# Reading a minibinder interface, swap by swap

The target is a bacterial 3-hydroxyacyl-(acyl carrier protein) dehydratase.

Target sequence: MNPKEIPIKDLLPHRNRMLLIERIIEVNDASTVSIAVVSDDWPLVSAGSVSPIVMVELAAQTAGVNNSIHRLQIRGKEDGTMGWIAGVKSAVFHMDSLPVGATLITRTRNSFSFEDFREVTGTVTLDKTVAAQITLQLVSA

Starting 64-residue minibinder: MLPLKRLKNKSDYKVEGDIFTPKEPLENTLYLFFLEGKVSVAKKVGDKYKIKTYDTDAEEFLRY

Structure prediction before any mutation:
């Protein structure tokens, strides 16, 4: 199975402006790299820029792709079960805002997995500059 | 560098009009919370907290 050929809408439940990921660059056992372009219809948009908090959502969606592909490979079908952010263990932003039109590259890695729980670290870059460093605790139902 | 603090419970903060009071007052920190079903952010600016509420439904944010 070539995970880059699966439409993102089949890997994530997010729709419309809440689906931030434009395309997946890389998917490995525990890691995923995504590209997103900041849009003027994104969540948390105001006056031509977007709150850096949106990068928490972006990291979670990027990690969610990895989880969805793993479930397809093991179970042979899409899982309609929703996942939740159980916690934001840490999130640090190096920018006050994201300009519309900016290209974001997000790299996530599952640092720990056990049953339905995953701890994920993520780094979001804007134009080769680190924009955020995030650690999430994710749970699937 | 700007750390995030997600406020999950209404006991972690108060909003009275435009006045935001966190249970744990922090400098240089973004507070993320939900106000009337919308995503809201607060940050200390001088001696007051500045609140911004986005037209983004709380039910759609941070879900998987």
């Amino acid at each position: 199975m070539n995970p880059k050929e699966i439409p993102i809408k089949d890997l994530l439940p997010h729709r419309n402006r809440m689906l931030l990921i434009e395309r997946i660059i890389e998917v490995n056992d525990a890691s995923t790299v995504s590209i997103a372009v900041v849009s003027d219809d994104w969540p948390l948009v105001s006056a031509g820029s977007v709150s850096p908090i949106v990068m928490v959502e972006l990291a979670a969606q990027t990690a969610g792709v990895n989880n969805s592909i793993h479930r397809l490979q093991i179970r042979g079908k899409e899982d309609g079960t929703m996942g939740w952010i159980a916690g934001v263990k840490s999130a640090v932003f190096h920018m006050d805002s994201l300009p519309v039109g900016a290209t974001l590259i997000t790299r996530t890695r599952n640092s720990f997995s056990f049953e339905d729980f995953r701890e994920v670290t993520g780094t979001v870059t804007l134009d080769k500059t680190v924009a955020a460093q995030i650690t999430l605790q994710l749970v699937s139902a | 560098m700007l750390p995030l603090k997600r406020l999950k419970n209404k006991s972690d903060y108060k909003v009275e009009g435009d006045i935001f009071t966190p249970k744990e007052p922090l400098e240089n920190t973004l507070y993320l919370f939900f106000l009337e079903g919308k995503v809201s952010v607060a940050k200390k600016v001088g001696d007051k907290y500045k609140i911004k509420t986005y037209d983004t439904d709380a039910e759609e944010f941070l879900r998987y």

All structures and binding effects described here come from computation, and none has been measured.

## 1. Y54F

The binder's Tyr54, on a strand, rests against the target's Leu44, Val45 and Ser51. Y54F keeps the ring and removes its hydroxyl. Suppose we claim that this mutant and the starting design bind about equally. True or false?

False; the mutant is predicted to bind worse, and the starting design stays. It has no reliably modelled placement on the target. The hydroxyl may suit this partly polar patch, although no hydrogen bond from it shows up to explain the loss.

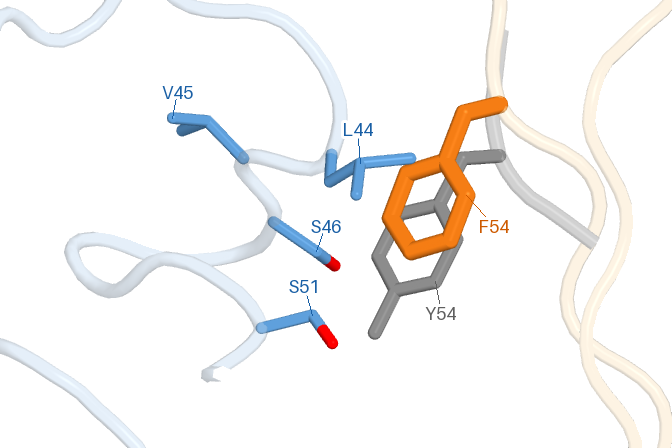
Y54F beside the target's Leu44, Val45, Ser46 and Ser51, with the old side chain gray, the new one orange and target residues blue. Each close-up shows one of several predicted models, with close polar atoms joined by dashes; the text follows the consensus of the predictions, so the two can differ.

## 2. E60L

Glu60, in the binder's helix, lies against the target's Met18. True or false: the hydrophobic swap E60L strengthens binding.

False; predicted binding gets weaker, so the swap is dropped. How the mutant would sit on the target is uncertain. Leucine looks like a natural partner for methionine, but glutamate can offer its carbon stem for packing while keeping a charged tip in water, which may suit this spot better.

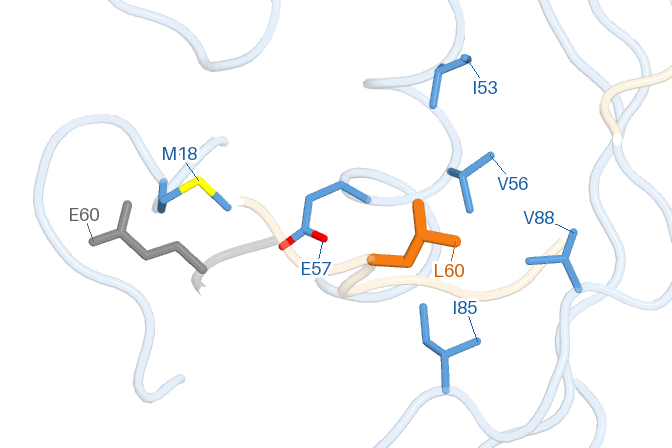
E60L laid onto the earlier design's pose, near the target's Met18, Ile53, Val56 and Glu57.

## 3. V39M/F61H/R63Q

The binder's Val39 touches the target's Leu44, and its Phe61 meets Leu44, Ile53 and Glu57. Its Arg63 leans on the target's Trp84 and hydrogen-bonds through its backbone to His14. Does V39M/F61H/R63Q bind more tightly than the starting design?

No; binding is predicted to be weaker, and all three swaps are set aside. The mutant finds no convincing pose. A polar histidine among hydrophobic neighbours is a plausible cause, but with three simultaneous swaps none can be singled out.

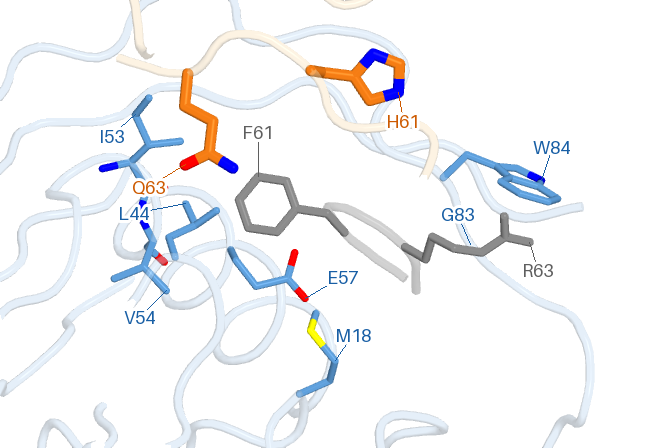
F61H and R63Q laid onto the earlier design's pose, with target residues including Leu44, Ile53, Glu57 and Trp84.

## 4. T56V

Thr56, in a binder loop, nestles against the target's Pro43 and Leu44 and hydrogen-bonds to the Leu44 backbone. T56V replaces its hydroxyl with a methyl group. Is it true that the mutant and the starting design bind about equally?

It is false; the mutant is predicted to bind far better and becomes the best design so far. Valine gives up the hydrogen bond but keeps both packing partners, and the binder's Asp55 gains a backbone hydrogen bond to the target's Arg17. The binder's Leu62 now pairs backbone to backbone with the target's Ile85, while losing its packing on the target's Val56 and Ile85 and its hydrogen bond to Glu57.

A nonpolar side chain probably suits the proline and leucine better, and may let the neighbouring backbone settle differently.

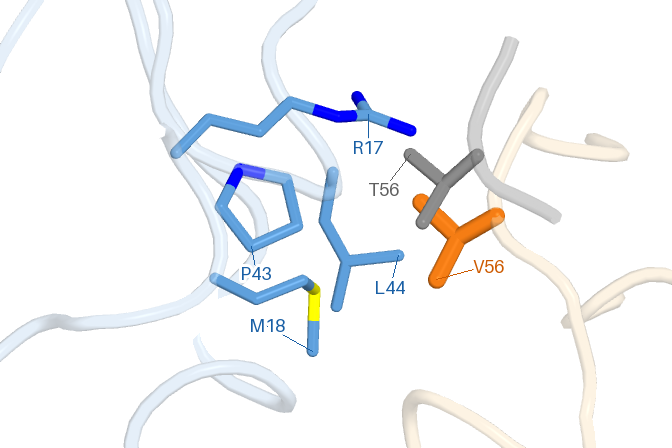
T56V with the target's Arg17, Met18, Pro43 and Leu44.

## 5. F61V

In the design carrying T56V, the binder's Phe61 reaches the target's Leu44, Ile53, Val56 and Glu57. True or false: F61V strengthens binding.

False; predicted binding falls sharply, and Phe61 stays. No dependable pose emerges. Valine is hydrophobic too, but it probably leaves empty much of the space that the broad aromatic ring fills.

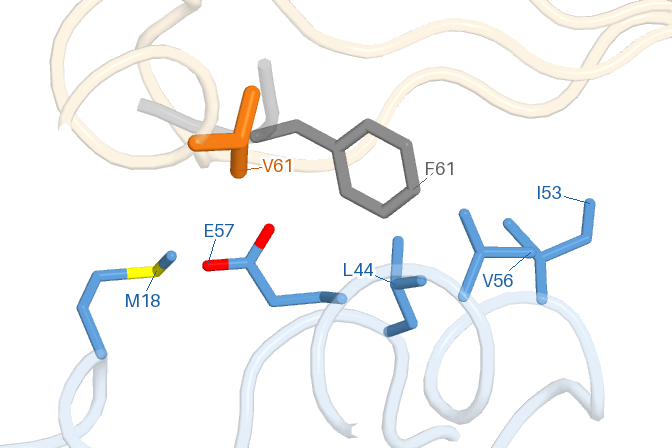
F61V among the target's Met18, Leu44, Ile53, Val56 and Glu57.

## 6. Y49F

The binder's Tyr49 shares a strand with Tyr54 but makes no lasting contact with the target. Does Y49F bind more tightly than the best design so far?

No, predicted binding is essentially unchanged, and the swap is not kept. Phenylalanine stays clear of the target as well. The same chemical change is costly at position 54, so where the hydroxyl sits seems to decide whether it matters.

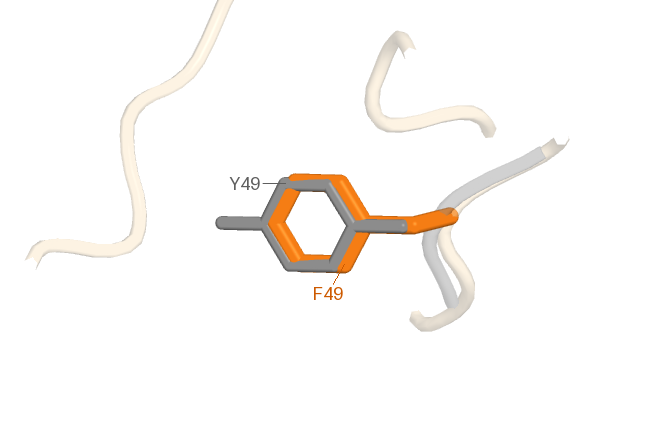
Y49F, with no target residue close enough to be drawn.

## 7. L2V

Leu2, on the binder's first strand, both packs against the target's Phe93 and forms a backbone hydrogen bond with it. Consider the claim that L2V and the best design so far bind about equally. True or false?

True, the two are predicted to bind about equally, and Leu2 remains. The shorter valine loses the packing but preserves the hydrogen bond, which suggests that backbone pairing is the main job of this position.

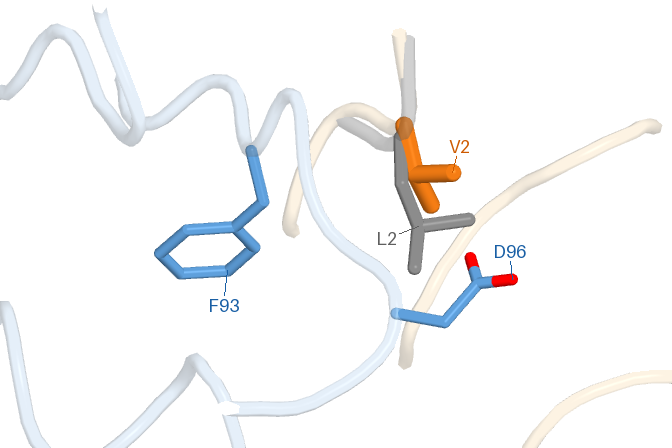
L2V next to the target's Phe93 and Asp96.

## 8. E60R/F61H/L62Y

In the binder's helix, Glu60 touches the target's Met18, Phe61 sits in the patch around Ile53, and Leu62 pairs with the Ile85 backbone. True or false: E60R/F61H/L62Y strengthens binding.

False; the mutant is expected to bind much more weakly and is discarded. It cannot be placed on the target with confidence. A reversed charge, a more polar ring and a bulkier side chain arrive together, and any could disturb the helix's fit. F61H appears in both triple mutants so far, but never alone.

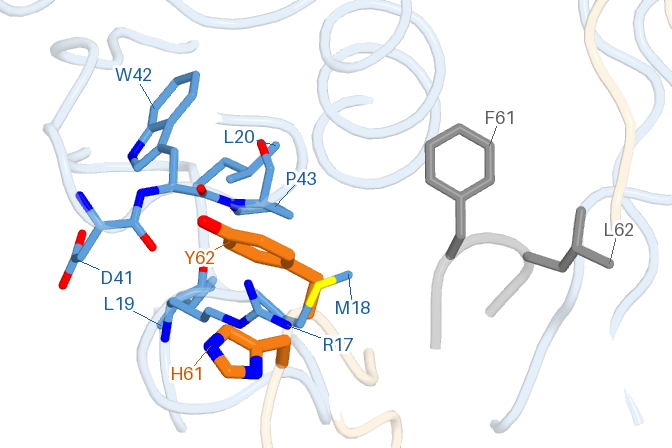
L62Y and F61H laid onto the earlier design's pose, with target residues including Arg17, Met18, Trp42 and Pro43.

## 9. F61L

The binder's Phe61 contacts the target's Leu44, Ile53, Val56 and Glu57. Leucine is longer than valine and comfortable in a helix. Does F61L bind more tightly than the best design so far?

No; computed binding is far weaker, so Phe61 stays. Again the pose is unresolved. Since both aliphatic replacements fare badly, the site probably needs the size and flat shape of the ring as well as its hydrophobicity.

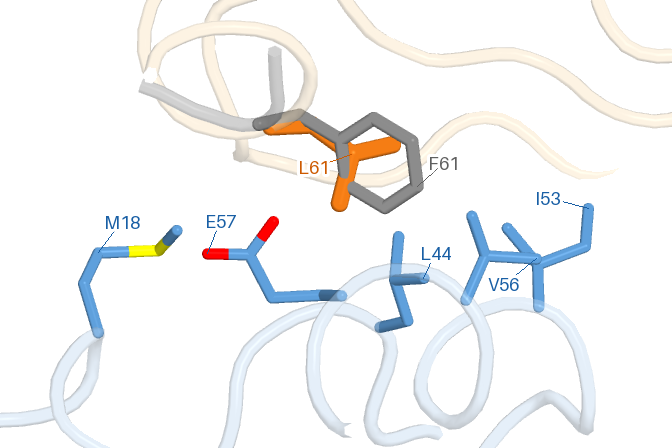
F61L among the target's Met18, Leu44, Ile53, Val56 and Glu57.

## 10. P3R

Pro3, on the binder's first strand, only grazes the target's Ala91 and Val92. Say that P3R and the best design so far bind about equally. Is that true or false?

False; the mutant is predicted to bind better, and P3R is carried forward alongside T56V. Arginine lies against the target's Val92 and the binder's Leu2 gains contact with the target's Asp96, while the binder's Val56 slips off Leu44.

Proline restricts the backbone and lacks an amide hydrogen, so it often fits strands poorly. Removing it may help the flanking Leu2 and Leu4 pair with the target's strand.

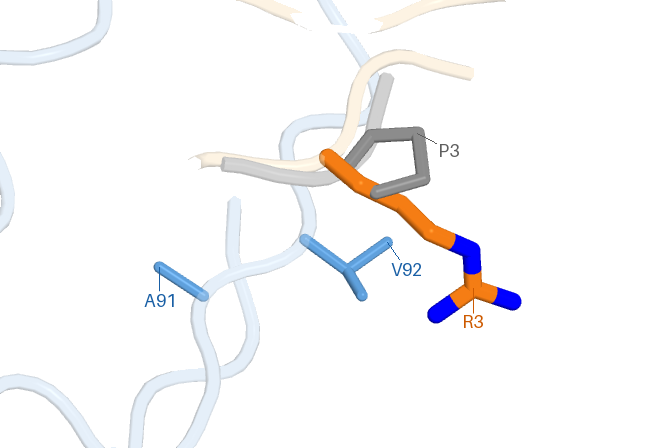
P3R beside the target's Ala91 and Val92.

## 11. R6F/D12E/F20L

The binder's Arg6 brushes the target's Ile85, Ala86 and Gly87, while its Asp12 and Phe20 have no steady target partners. True or false: R6F/D12E/F20L strengthens binding.

True, predicted binding improves, and all three swaps join the best design so far. Phe6 only skims the target's Gly87 and Val88, and Glu12 and Leu20 remain off the interface. These contacts do not explain the gain, and no single swap can take the credit.

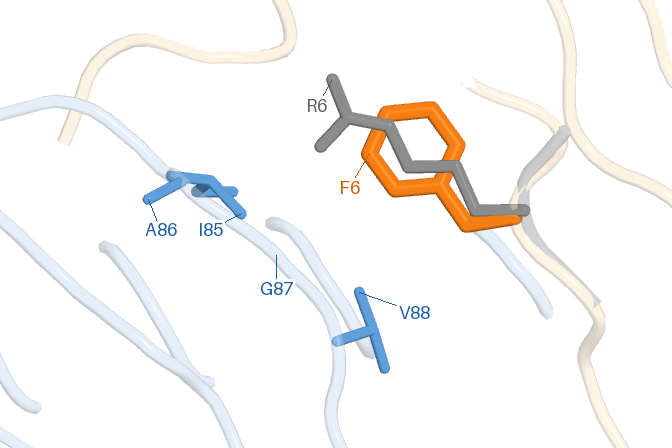
R6F near the target's Ile85, Ala86, Gly87 and Val88.

## 12. K8Y/V39L/R63N

The binder's Lys8 hydrogen-bonds to the backbone of the target's Ala86, and its Val39 touches Leu44. Its Arg63 now rests on the target's Met82, still with a backbone hydrogen bond to His14. Does K8Y/V39L/R63N bind more tightly than the best design so far?

No; it is predicted to bind far more weakly, and none of the swaps is kept. Tyr8 bonds to the backbone of the target's Val88 instead, and Leu39 still meets Leu44. Asn63 keeps the His14 bond but trades Met82 for Trp84, and the binder's Lys52 stops packing on the target's Ser46. These modest shifts do not clearly account for so large a loss or identify the swap responsible.

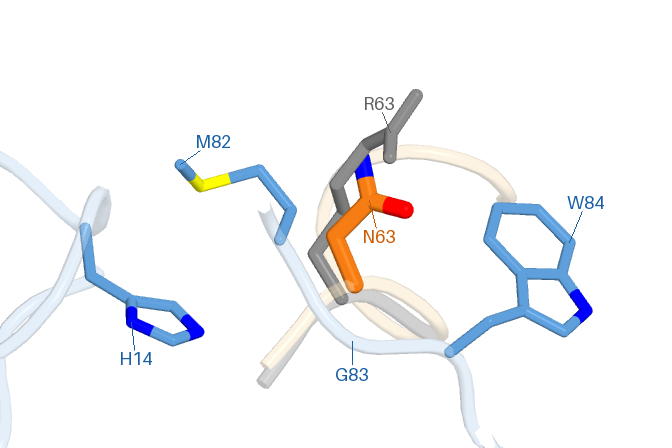
R63N with the target's His14, Met82, Gly83 and Trp84.

## 13. R3K

The binder's Arg3 lies against the target's Val92, and R3K keeps a long, positively charged side chain there. The claim is that this mutant and the best design so far bind about equally. True or false?

True, they are about equal in predicted binding, and Arg3 is retained. Lysine makes only glancing contact with the target's Ala91 and Val92, so arginine's closer packing appears to contribute little.

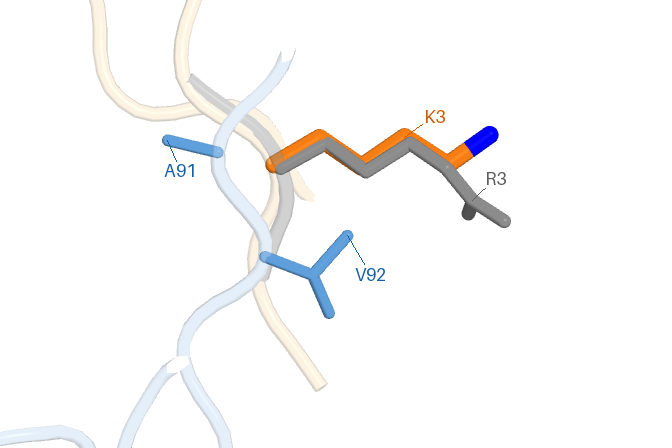
R3K beside the target's Ala91 and Val92.

## 14. R3P

R3P replaces the same binder arginine, resting on the target's Val92, with the original proline. True or false: with R6F/D12E/F20L now present, this swap strengthens binding.

False; modelled binding gets weaker, and Arg3 stays. Proline hardly reaches the target's Ala91 and Val92, but the same is true of lysine, which costs essentially nothing. Proline's backbone constraint or its lack of positive charge is therefore a likelier cause than lost packing.

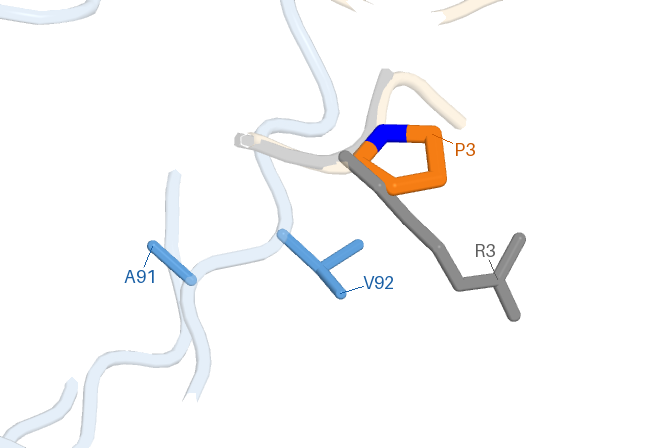
R3P beside the target's Ala91 and Val92.

## 15. K10E

Lys10 sits in a binder loop with no persistent target contact, and K10E reverses its charge. Does this mutant bind more tightly than the best design so far?

No, computed binding is essentially the same, so Lys10 is left in place. Glutamate finds no steady partner either, and the target is probably too distant for this charge to matter much.

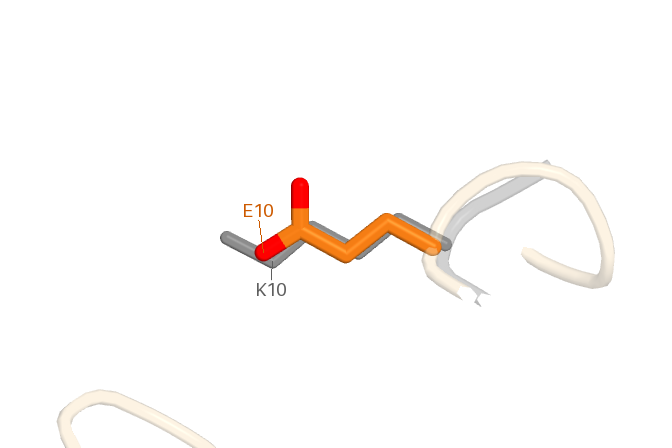
K10E, with no target residue near enough to be shown.

## 16. R63M

The binder's Arg63 packs against the target's Met82 and hydrogen-bonds through its backbone to His14. Is it true that the uncharged R63M mutant and the best design so far bind about equally?

It is true; their predicted binding is about equal, and Arg63 is kept. Methionine preserves both interactions and also touches the target's Pro13. The positive charge seems dispensable, at least when another long, flexible side chain takes its place.

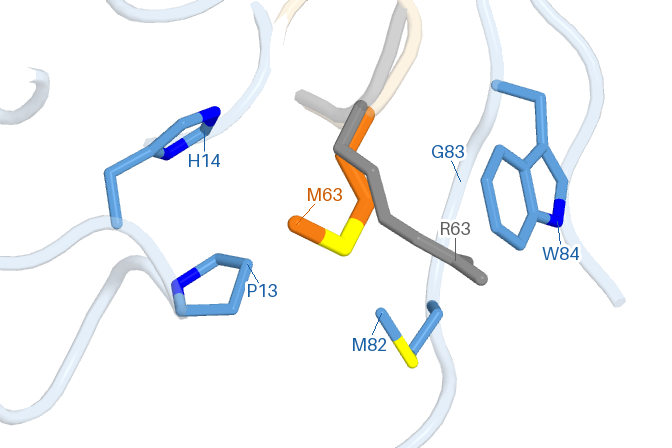
R63M with the target's Pro13, His14, Met82, Gly83 and Trp84.

## 17. K8M

The binder's Lys8 donates a hydrogen bond to the backbone of the target's Ala86. Methionine has a similar reach but no amino group. True or false: K8M strengthens binding.

False; predicted binding is essentially unchanged, and the swap is not adopted. Met8 loses the hydrogen bond and only brushes the target's Ala86. That bond probably adds little, perhaps because water competes for the same groups.

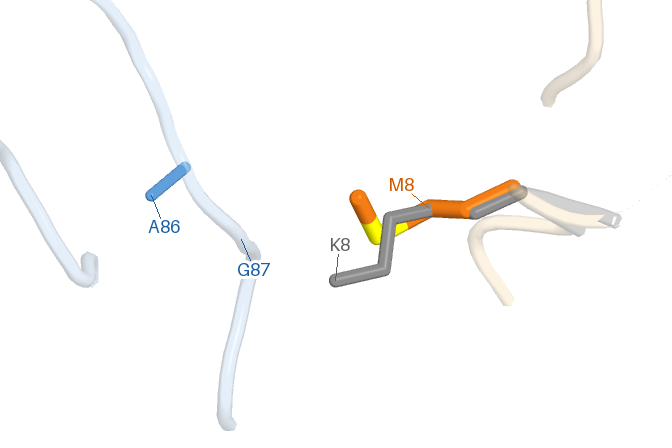
K8M near the target's Ala86 and Gly87.

## What this target wants from a binder

The best design overall carries P3R/R6F/D12E/F20L/T56V. It has a confidently modelled interface and is predicted to bind far better than the starting design.

Final sequence: MLRLKFLKNKSEYKVEGDILTPKEPLENTLYLFFLEGKVSVAKKVGDKYKIKTYDVDAEEFLRY

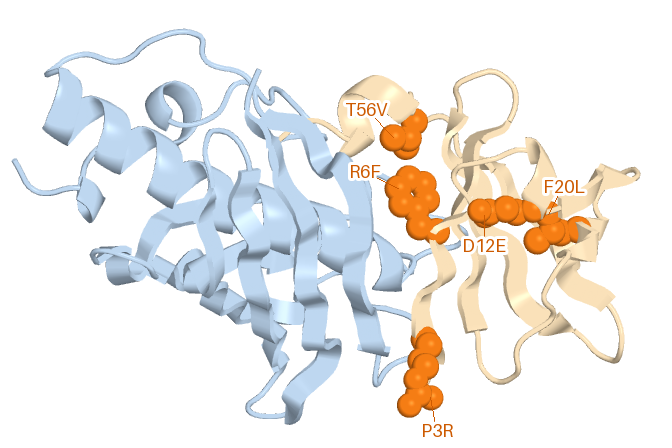
The whole final complex, with the target pale blue, the binder pale orange and the side chains that differ from the start as orange spheres.

The predictions favor a binder that pairs with the target's backbone at both ends of its chain. The binder's Leu2 and Leu4 bond to the target's Phe93 and Ala91, and its Leu62 and Tyr64 bond to Ile85 and Gly83. Valine serves about as well at binder position 2, while position 3 does better with arginine or lysine than with proline.

They also favor hydrophobic cover for the target's Ile53 and its Pro43 and Leu44 loop. The binder's Leu4, Leu30, Leu32, Val41 and Phe61 gather on Ile53, and its Val39 and Tyr54 meet Leu44, although of these only positions 54 and 61 are tested alone. The clearest preferences are phenylalanine at binder position 61 and valine over threonine at 56, beside the target's Pro43. Tyrosine is preferred to phenylalanine at 54, and glutamate to leucine at 60.

The swaps to avoid, by these predictions, are smaller aliphatic side chains at 61, loss of the hydroxyl at 54, leucine at 60 and proline at 3. Binder positions 8, 10, 49 and 63 each tolerate the single swap tried, with no clear predicted gain.